Substitutions in a nanobody against a metal-sulfur cluster assembly factor

Target, a metal-sulfur cluster assembly factor from Verrucomicrobiota (possibly one domain of it): MIREEALWEALRRVVDPELGCNIVDLGLVYELECREDRVRVHMTTTNPGCPLEGVLVAGAQQALLSVPGVTEAEVIVVHDPPWHPGLVRPEGWSDLHARD

Starting nanobody (VHH): EVQLVESGGGLVQAGGSLRLSCAASGFTDNDYLMYWYRQAPGKEREWVAAIGPDGSTRYADSVKGRFTISRDNSKNTVYLQMNSLKPEDTAVYYCNVERYTGYHITEDYWGQGTQVTVSS

Predicted structure:
Amino acid sequence: MIREEALWEALRRVVDPELGCNIVDLGLVYELECREDRVRVHMTTTNPGCPLEGVLVAGAQQALLSVPGVTEAEVIVVHDPPWHPGLVRPEGWSDLHARD
Amino acid sequence: EVQLVESGGGLVQAGGSLRLSCAASGFTDNDYLMYWYRQAPGKEREWVAAIGPDGSTRYADSVKGRFTISRDNSKNTVYLQMNSLKPEDTAVYYCNVERYTGYHITEDYWGQGTQVTVSS
């Protein structure tokens, strides 16, 4: 049985290369579903038209596939609702300030 | 049962000030995120400000330096002090509370909104 916490932990290893903070703490992951051995994630990027979107998608997919029992992982990028800095989790706020 | 009650909206002249309140009831602890959003007629809803359980704050660029979000955990209330108001700040302002448990948001509550009108 796949643990949902393990999926979230795996996604926390995926770092946004522009901000240097993981995609979970940045609030970029909007939805996570797990059905049997299949996982689906809806996520966004911090900037519309991010040139590194493909890198983030591939990283998220590989992280999900690294979780024991996951055989298929689908990562869908959405832009509605648009991301904003208020979605950053408290843990991620210090990482954003460290870039000053 | 969780309830959000917003107050403090009204009509004010440009350059004036207004203070919004959002009283939250039904929470058993202070481990939640509180937000203000606004929606002007014919526009999409936009984020205004956020405050975390640790008191840390974030602001949209359009309000930074003019608006201040704060919270009183003893009253489960969040405030939005709005100074130097402009006509473009005219909108319905919504309070939003999200409960945060480790990895993700598990609860999401909205108030009914309070109208702010800034005349020139």
């Amino acid at each position: 049985m796949i643990r949902e916490e393990a999926l979230w932990e795996a996604l926390r290893r995926v770092v946004d290369p522009e901000l240097g903070c993981n995609i979970v703490d940045l609030g970029l992951v909007y939805e996570l579903e797990c059905r049997e051995d299949r996982v689906r994630v809806h996520m966004t990027t911090t900037n519309p038209g991010c040139p590194l979107e493909g890198v983030l998608v591939a990283g998220a997919q590989q992280a999900l596939l690294s979780v024991p029992g996951v055989t298929e992982a689908e990562v869908i990028v959405v832009h509605d609702p648009p991301w904003h800095p208020g979605l950053v989790r408290p843990e991620g706020w210090s990482d954003l300030h460290a870039r000053d | 049962e969780v309830q959000l009650v917003e107050s403090g909206g009204g009509l004010v002249q440009a350059g004036g000030s207004l203070r919004l309140s959002c009283a939250a009831s039904g929470f058993t602890d202070n481990d939640y995120l509180m937000y203000w959003y606004r929606q002007a007629p014919g526009k999409e809803r936009e984020w205004v400000a956020a405050i975390g359980p640790d008191g840390s704050t974030r602001y949209a660029d359009s309000v930074k330096g003019r608006f201040t979000i704060s919270r009183d955990n003893s009253k489960n209330t969040v405030y939005l002090q709005m100074n130097s108001l402009k006509p473009e700040d005219t909108a319905v302002y919504y309070c939003n509370v999200e409960r945060y448990t480790g990895y993700h948001i598990t609860e999401d509550y909205w108030g009914q909104g309070t109208q702010v009108t800034v005349s020139s």

Numbering is sequential along each chain, not by an antibody scheme. The site is mostly helical. On one side, target Glu5, Trp8, Glu9 and Arg12 meet the binder's CDR3. On the other, the target stretch from His84 to Trp93 meets the CDRs and framework residues Tyr37 and Trp47.

Every structure and binding outcome here is computed, not measured. Each mutant is built on and compared with the reference, the best design so far. Substituted residues are always the binder's, and their contact partners the target's.

The first mutant is Y35S+S56F. Tyr35 in CDR1 packs against target Gly86 and hydrogen bonds to its backbone, while Ser56 in CDR2 rests on Trp93. If the binder takes on this pair, its engagement with the target will likely be severely impaired. No reliable pose emerges. Lost packing at 35 or crowding at 56 could be responsible.

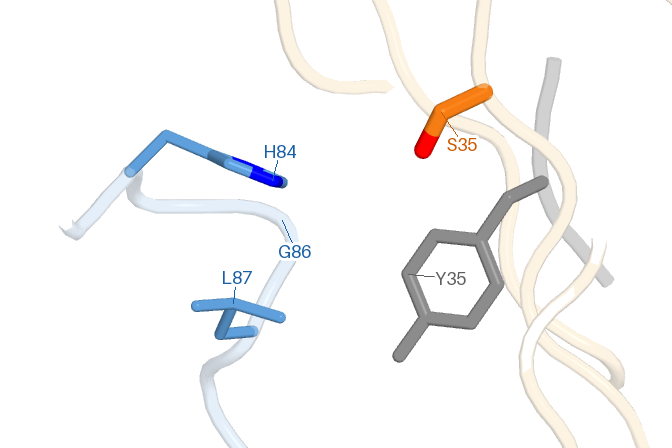
Y35S near target His84, Gly86 and Leu87, with the old side chain gray, the new one orange and target residues blue. Only one of the repeated predictions is pictured each time, with dashes for its possible hydrogen bonds; the text follows the consensus of the predictions, so the two can differ.

R58V replaces a CDR2 arginine that lies against target Trp93 and hydrogen bonds to its backbone. It would seem that R58V leaves affinity much higher, and it becomes the reference. Val58 keeps the packing without the bond. Binder Ala50 now also meets Trp93, the Thr57 backbone bonds to His97, and Lys64 forms a salt bridge with Asp100. Binder Pro53 loses Pro90, and Tyr100 its bond to Glu91. A compact hydrophobic side chain probably lets CDR2 settle better around the indole ring.

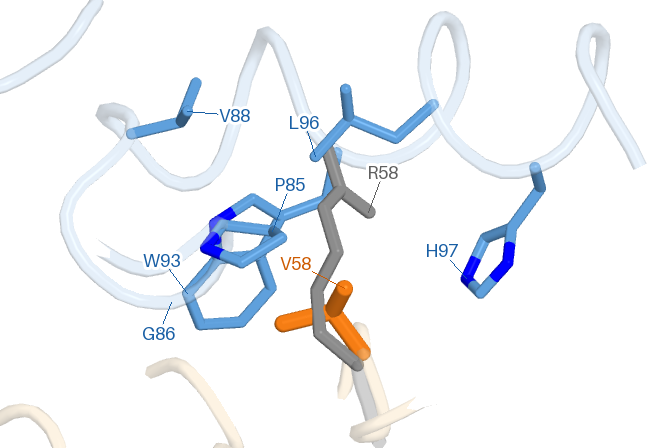
R58V among target Trp93, Leu96 and His97.

Y35N+S56Y+V58E changes Tyr35, now against target His84 as well as Gly86, and two residues touching Trp93. With these in place, the binder appears to fall far short of the reference. The model finds no dependable pose. Putting a charge against the tryptophan may be costly, but the other substitutions could be equally responsible.

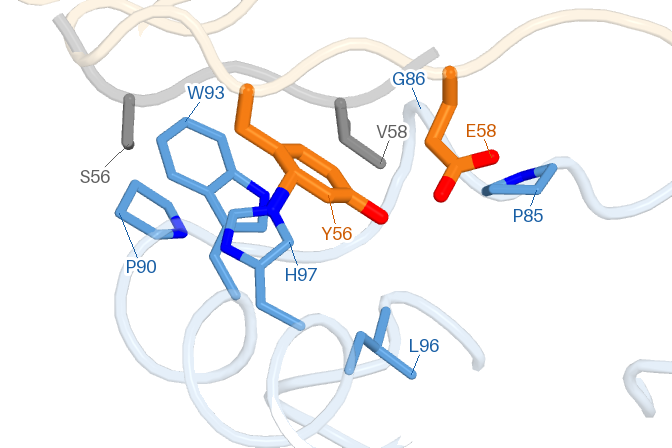
V58E and S56Y near target Pro90, Trp93 and His97.

In L33I+G52L, Leu33 of CDR1 starts out packed on target Pro90 and Trp93, and Gly52 of CDR2 grazes Trp93. If the binder adopts both, its engagement will likely be greatly weakened. Its placement becomes uncertain. Perhaps there is no room for a side chain at 52, or isoleucine's earlier branch fits less well at 33.

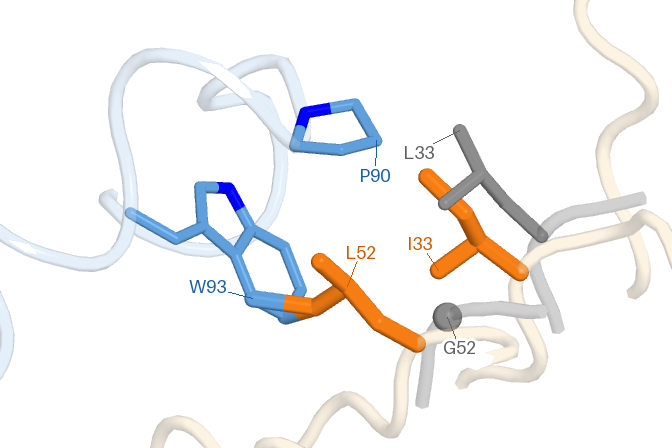
G52L and L33I beside target Pro90 and Trp93.

I51Y+S56L+T57I falls wholly within CDR2. Ile51 brushes target Trp93, Ser56 packs on it, and the Thr57 backbone bonds to His97. It would seem that this combination leaves affinity far lower. No trustworthy complex is predicted. The added bulk may distort the loop, though no single substitution can be blamed.

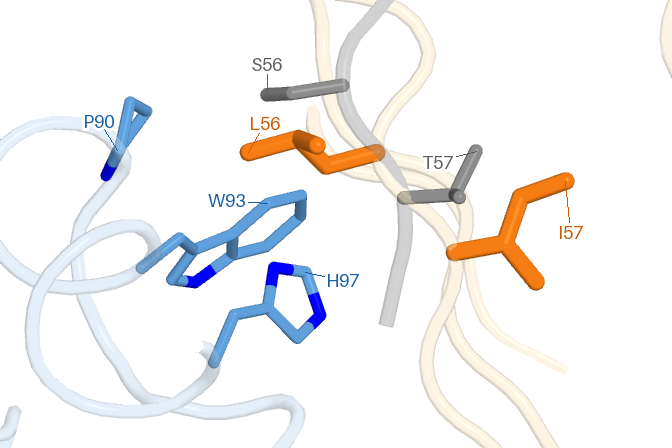
S56L and T57I with target Pro90, Trp93 and His97.

A50F+S56M enlarges two small CDR2 residues that both lie against target Trp93. With this pair in place, the binder appears to underperform the reference badly. There is no convincing pose to inspect. Hydrophobic groups often suit tryptophan, but these may take up the space the ring itself needs.

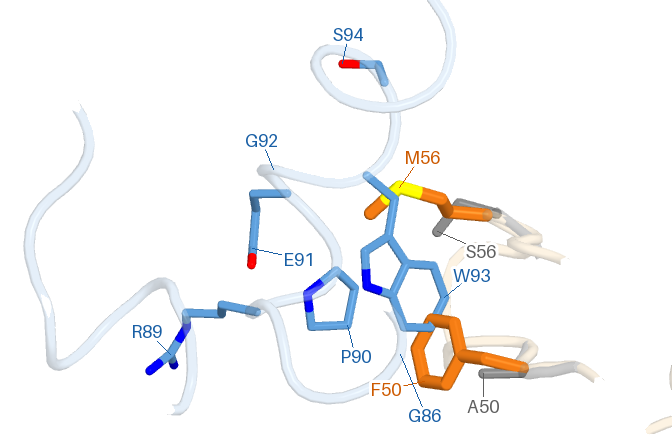
A50F and S56M laid onto the earlier design's pose, near target Pro90 and Trp93.

L33R+G52N+T57L alters the leucine on target Pro90 and Trp93, the glycine at the edge of Trp93, and the threonine bonded to His97. If the binder takes on all three, its engagement will likely suffer heavily. The prediction settles on no clear arrangement. Charged and polar groups plausibly suit this nonpolar patch poorly, although Leu57 may contribute.

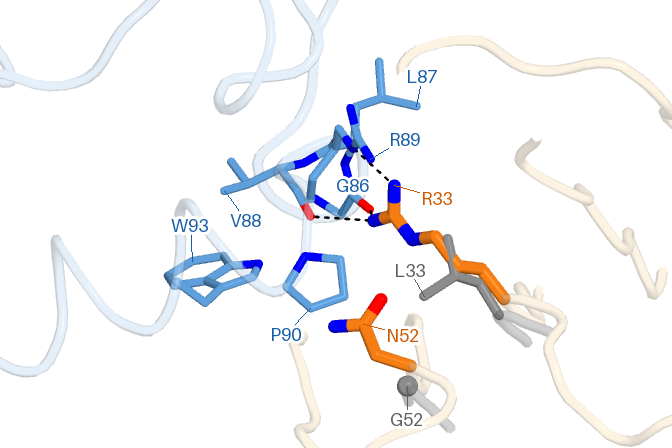
L33R and G52N near target Arg89, Pro90 and Trp93.

T57I+H104Y pairs the threonine whose backbone bonds to target His97 with a CDR3 histidine that packs on and hydrogen bonds to Trp8. It would seem that the pair leaves affinity lower. Ile57 only skims Trp93 and His97, Tyr104 keeps the Trp8 packing alone, and binder Leu33 slips off Trp93. The hydrogen bonds lost at both positions may account for the decline.

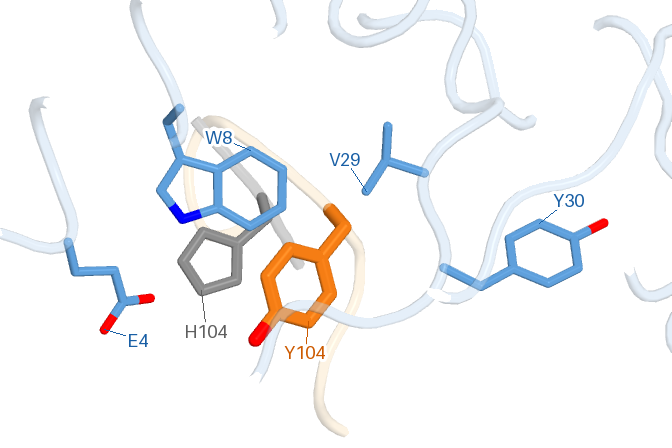
H104Y with target Glu4, Trp8, Val29 and Tyr30.

A50Q+Y100S replaces Ala50, against target Trp93, and Tyr100 in CDR3, against Arg89. With both in place, the binder appears much weaker than the reference. No credible pose results. Glutamine may be too large and polar beside the tryptophan, and serine too short to reach the target.

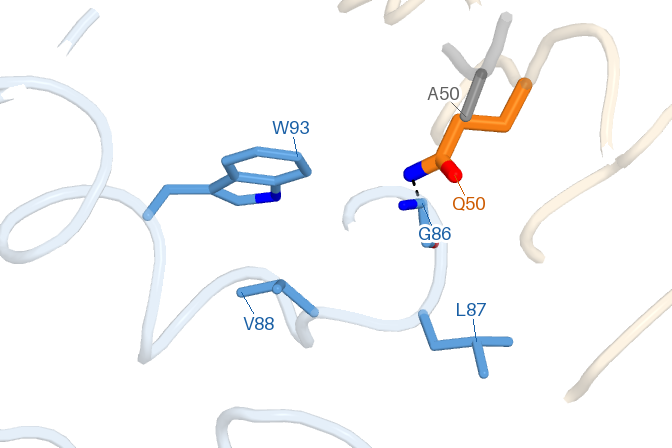
A50Q near target Gly86, Val88 and Trp93.

I51F changes a CDR2 residue in only glancing contact with target Trp93. If the binder takes on I51F, its engagement will likely be impaired. Phe51 is just as marginal, and binder Tyr100 even regains Pro90 packing and its bond to Glu91. The contacts do not explain the loss.

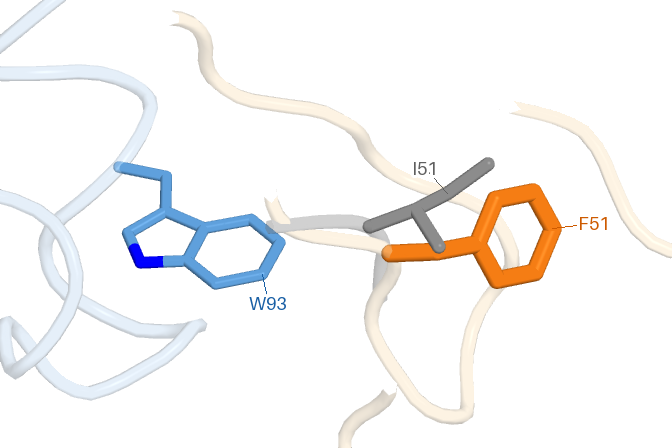
I51F beside target Trp93.

Y100Q+Y103R removes two CDR3 tyrosines: Tyr100 lies on target Arg89, and Tyr103 spreads across Glu5, Trp8, Glu9 and Arg12. It would seem that this leaves affinity reduced. Gln100 holds no lasting contact, and Arg103 merely brushes Arg89. Binder Leu33 loses Trp93, and Gly102 its backbone bond to Arg89. CDR3 seems to give up much of its hold.

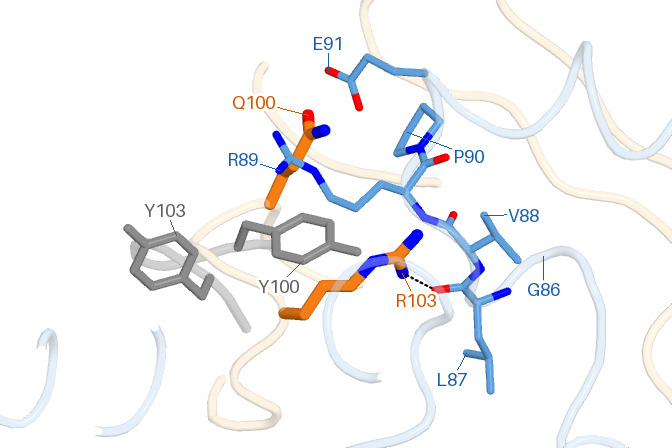
Y103R and Y100Q near target Leu87, Arg89 and Pro90, with the old binder laid onto the new pose.

Y103R alone isolates the tyrosine covering target Glu5, Trp8, Glu9 and Arg12. With it in place, the binder appears to underperform the reference. Arg103 contacts just Glu5, through packing and a salt bridge. Binder Tyr100 gains a bond to Arg89, but Leu33 leaves Trp93, and the Thr57 bond to His97 and His104 bond to Trp8 disappear. An ion pair apparently cannot replace broad aromatic packing here.

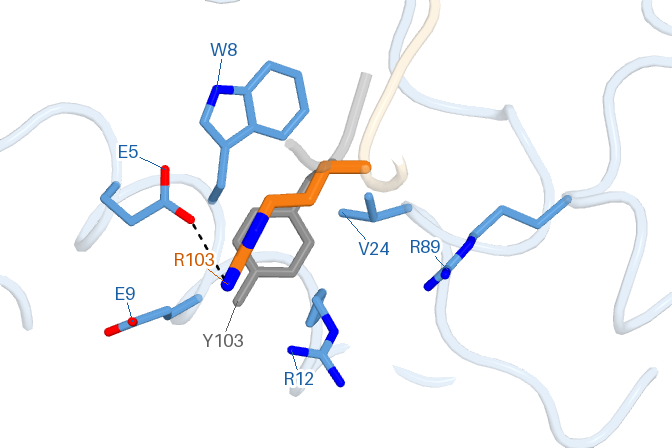
Y103R among target Glu5, Trp8, Glu9 and Arg12.

Y100R+G102E changes two CDR3 residues that meet target Arg89, Tyr100 by packing and Gly102 by a backbone hydrogen bond. If the binder takes on both, its engagement will likely be enhanced, so this mutant becomes the reference. Arg100 packs on Leu87 and bonds to the backbone of Gly86 and Leu87. Glu102 makes a salt bridge and a backbone hydrogen bond with Arg12, despite sitting near the like-charged Glu9. Binder Tyr103 gains Val24 packing and a bond to Glu9, while His104 loses its bond to Trp8. The new polar links plausibly tie CDR3 to both sides of the site, though this mutant cannot apportion the credit.

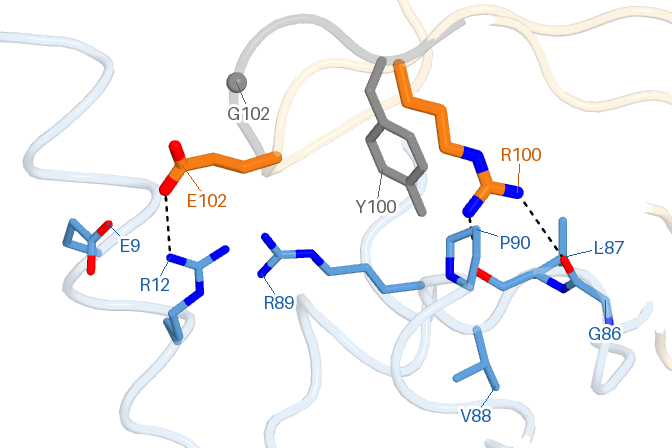
Y100R and G102E with target Glu9, Arg12, Gly86 and Leu87.

R100F+Y103R replaces the arginine bonded to target Gly86 and Leu87, and the tyrosine on Trp8, Glu9, Arg12 and Val24. It would seem that these leave affinity sharply lower. Phe100 finds no stable partner. Arg103 forms a salt bridge with Asp25 but presses against the like-charged Arg89. Binder Ser56 gains Trp93 packing and Glu102 moves away from Glu9, but these apparently cannot offset the lost backbone bonds and tyrosine packing.

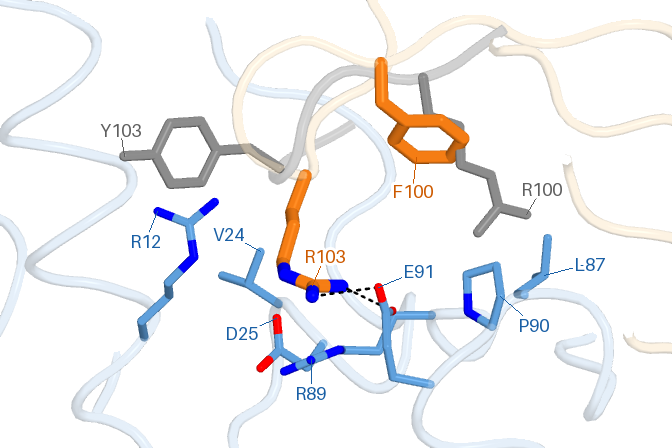
Y103R and R100F near target Arg12, Asp25, Leu87 and Arg89.

Y35L+T57H+D108S spans all three CDRs. Tyr35 packs on target His84 and Gly86 and bonds to the Gly86 backbone, Thr57 bonds to His97, and Asp108 has no consistent contact. With these in place, the binder appears to outbind the reference, and it takes over that role. Leu35 only grazes His84, His57 keeps the backbone bond to His97, and Ser108 remains unengaged. The contacts offer no explanation for the gain, but they suggest that the Tyr35 hydrogen bond is dispensable in this background.

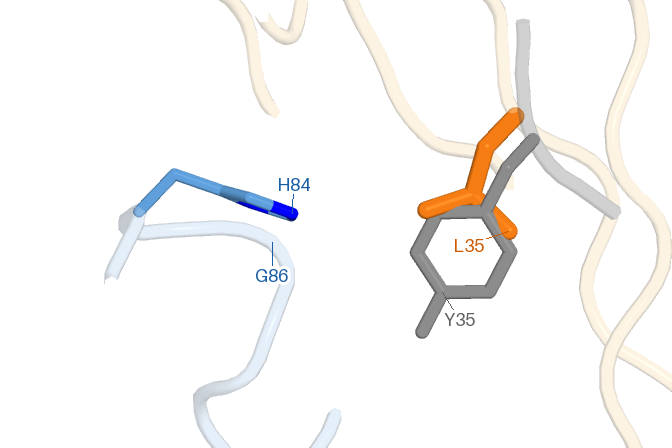
Y35L beside target His84 and Gly86.

E102G restores the original glycine in place of the glutamate that pairs with target Arg12 and lies near Glu9. If the binder takes on E102G, its engagement will likely be drastically impaired. Gly102 makes no persistent contact, and binder Tyr103 loses both its bond and its packing with Glu9, although Ser56 gains packing on Trp93. This single substitution suggests that Glu102 is worth far more than any repulsion from Glu9 costs, perhaps partly by positioning its neighbor.

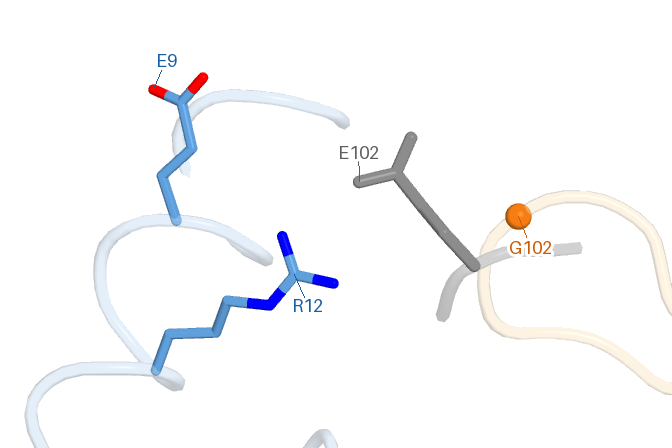
E102G beside target Glu9 and Arg12.

L33F+S56Y+I105K changes Leu33, packed on target Pro90 and Trp93, Ser56, lightly touching the same pair, and Ile105 of CDR3, at the fringe of Leu87. It would seem that this set leaves affinity much lower. Tyr56 does pack on Pro90 and Trp93, but Phe33 and Lys105 have no steady contacts. Binder Ala50 loses Trp93, His57 its bond to His97, and Arg100 its bond to Leu87. The larger rings may pry the surrounding interface apart.

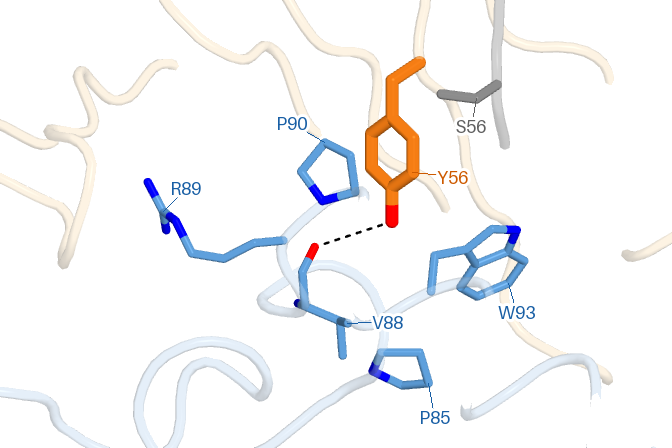
S56Y near target Arg89, Pro90 and Trp93.

The best design overall carries Y35L+T57H+R58V+Y100R+G102E+D108S. It is predicted to bind far better than the start, with a confidently modelled interface.

Final sequence: EVQLVESGGGLVQAGGSLRLSCAASGFTDNDYLMLWYRQAPGKEREWVAAIGPDGSHVYADSVKGRFTISRDNSKNTVYLQMNSLKPEDTAVYYCNVERRTEYHITESYWGQGTQVTVSS

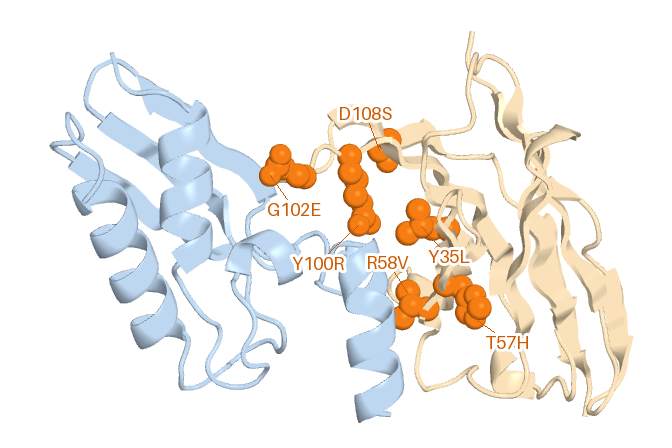
The whole final complex, with the target pale blue, the binder pale orange and side chains that differ from the start as orange spheres.

Around target Pro90 and Trp93, the predictions favor modest nonpolar side chains: binder Leu33, Ala50 and Val58, with the backbone at 57 bonded to target His97. They favor leaving Ile51, Gly52 and Ser56 alone. Every mutant enlarging 50, 52 or 56 fares far worse in the models, though each carries other substitutions too.

Along target His84 to Val88, the modelled interface keeps binder Tyr37 bonded to His84 and Trp47 packed on His84, Pro85 and Gly86. Position 35 accommodates leucine, whereas serine and asparagine appear only in much weaker predicted binders. At 100 the predictions favor arginine, whose long, hydrogen-donating side chain suits the backbone of target Gly86, Leu87 and Val88.

At the helical patch around target Trp8, they favor glutamate at binder 102 to pair with Arg12, tyrosine at 103 to cover Trp8, Glu9, Arg12 and Val24, and retaining His104 against Trp8. They disfavor returning 102 to glycine, adding bulk near Trp93, and trading the ring at 103 for arginine, even when that creates a salt bridge.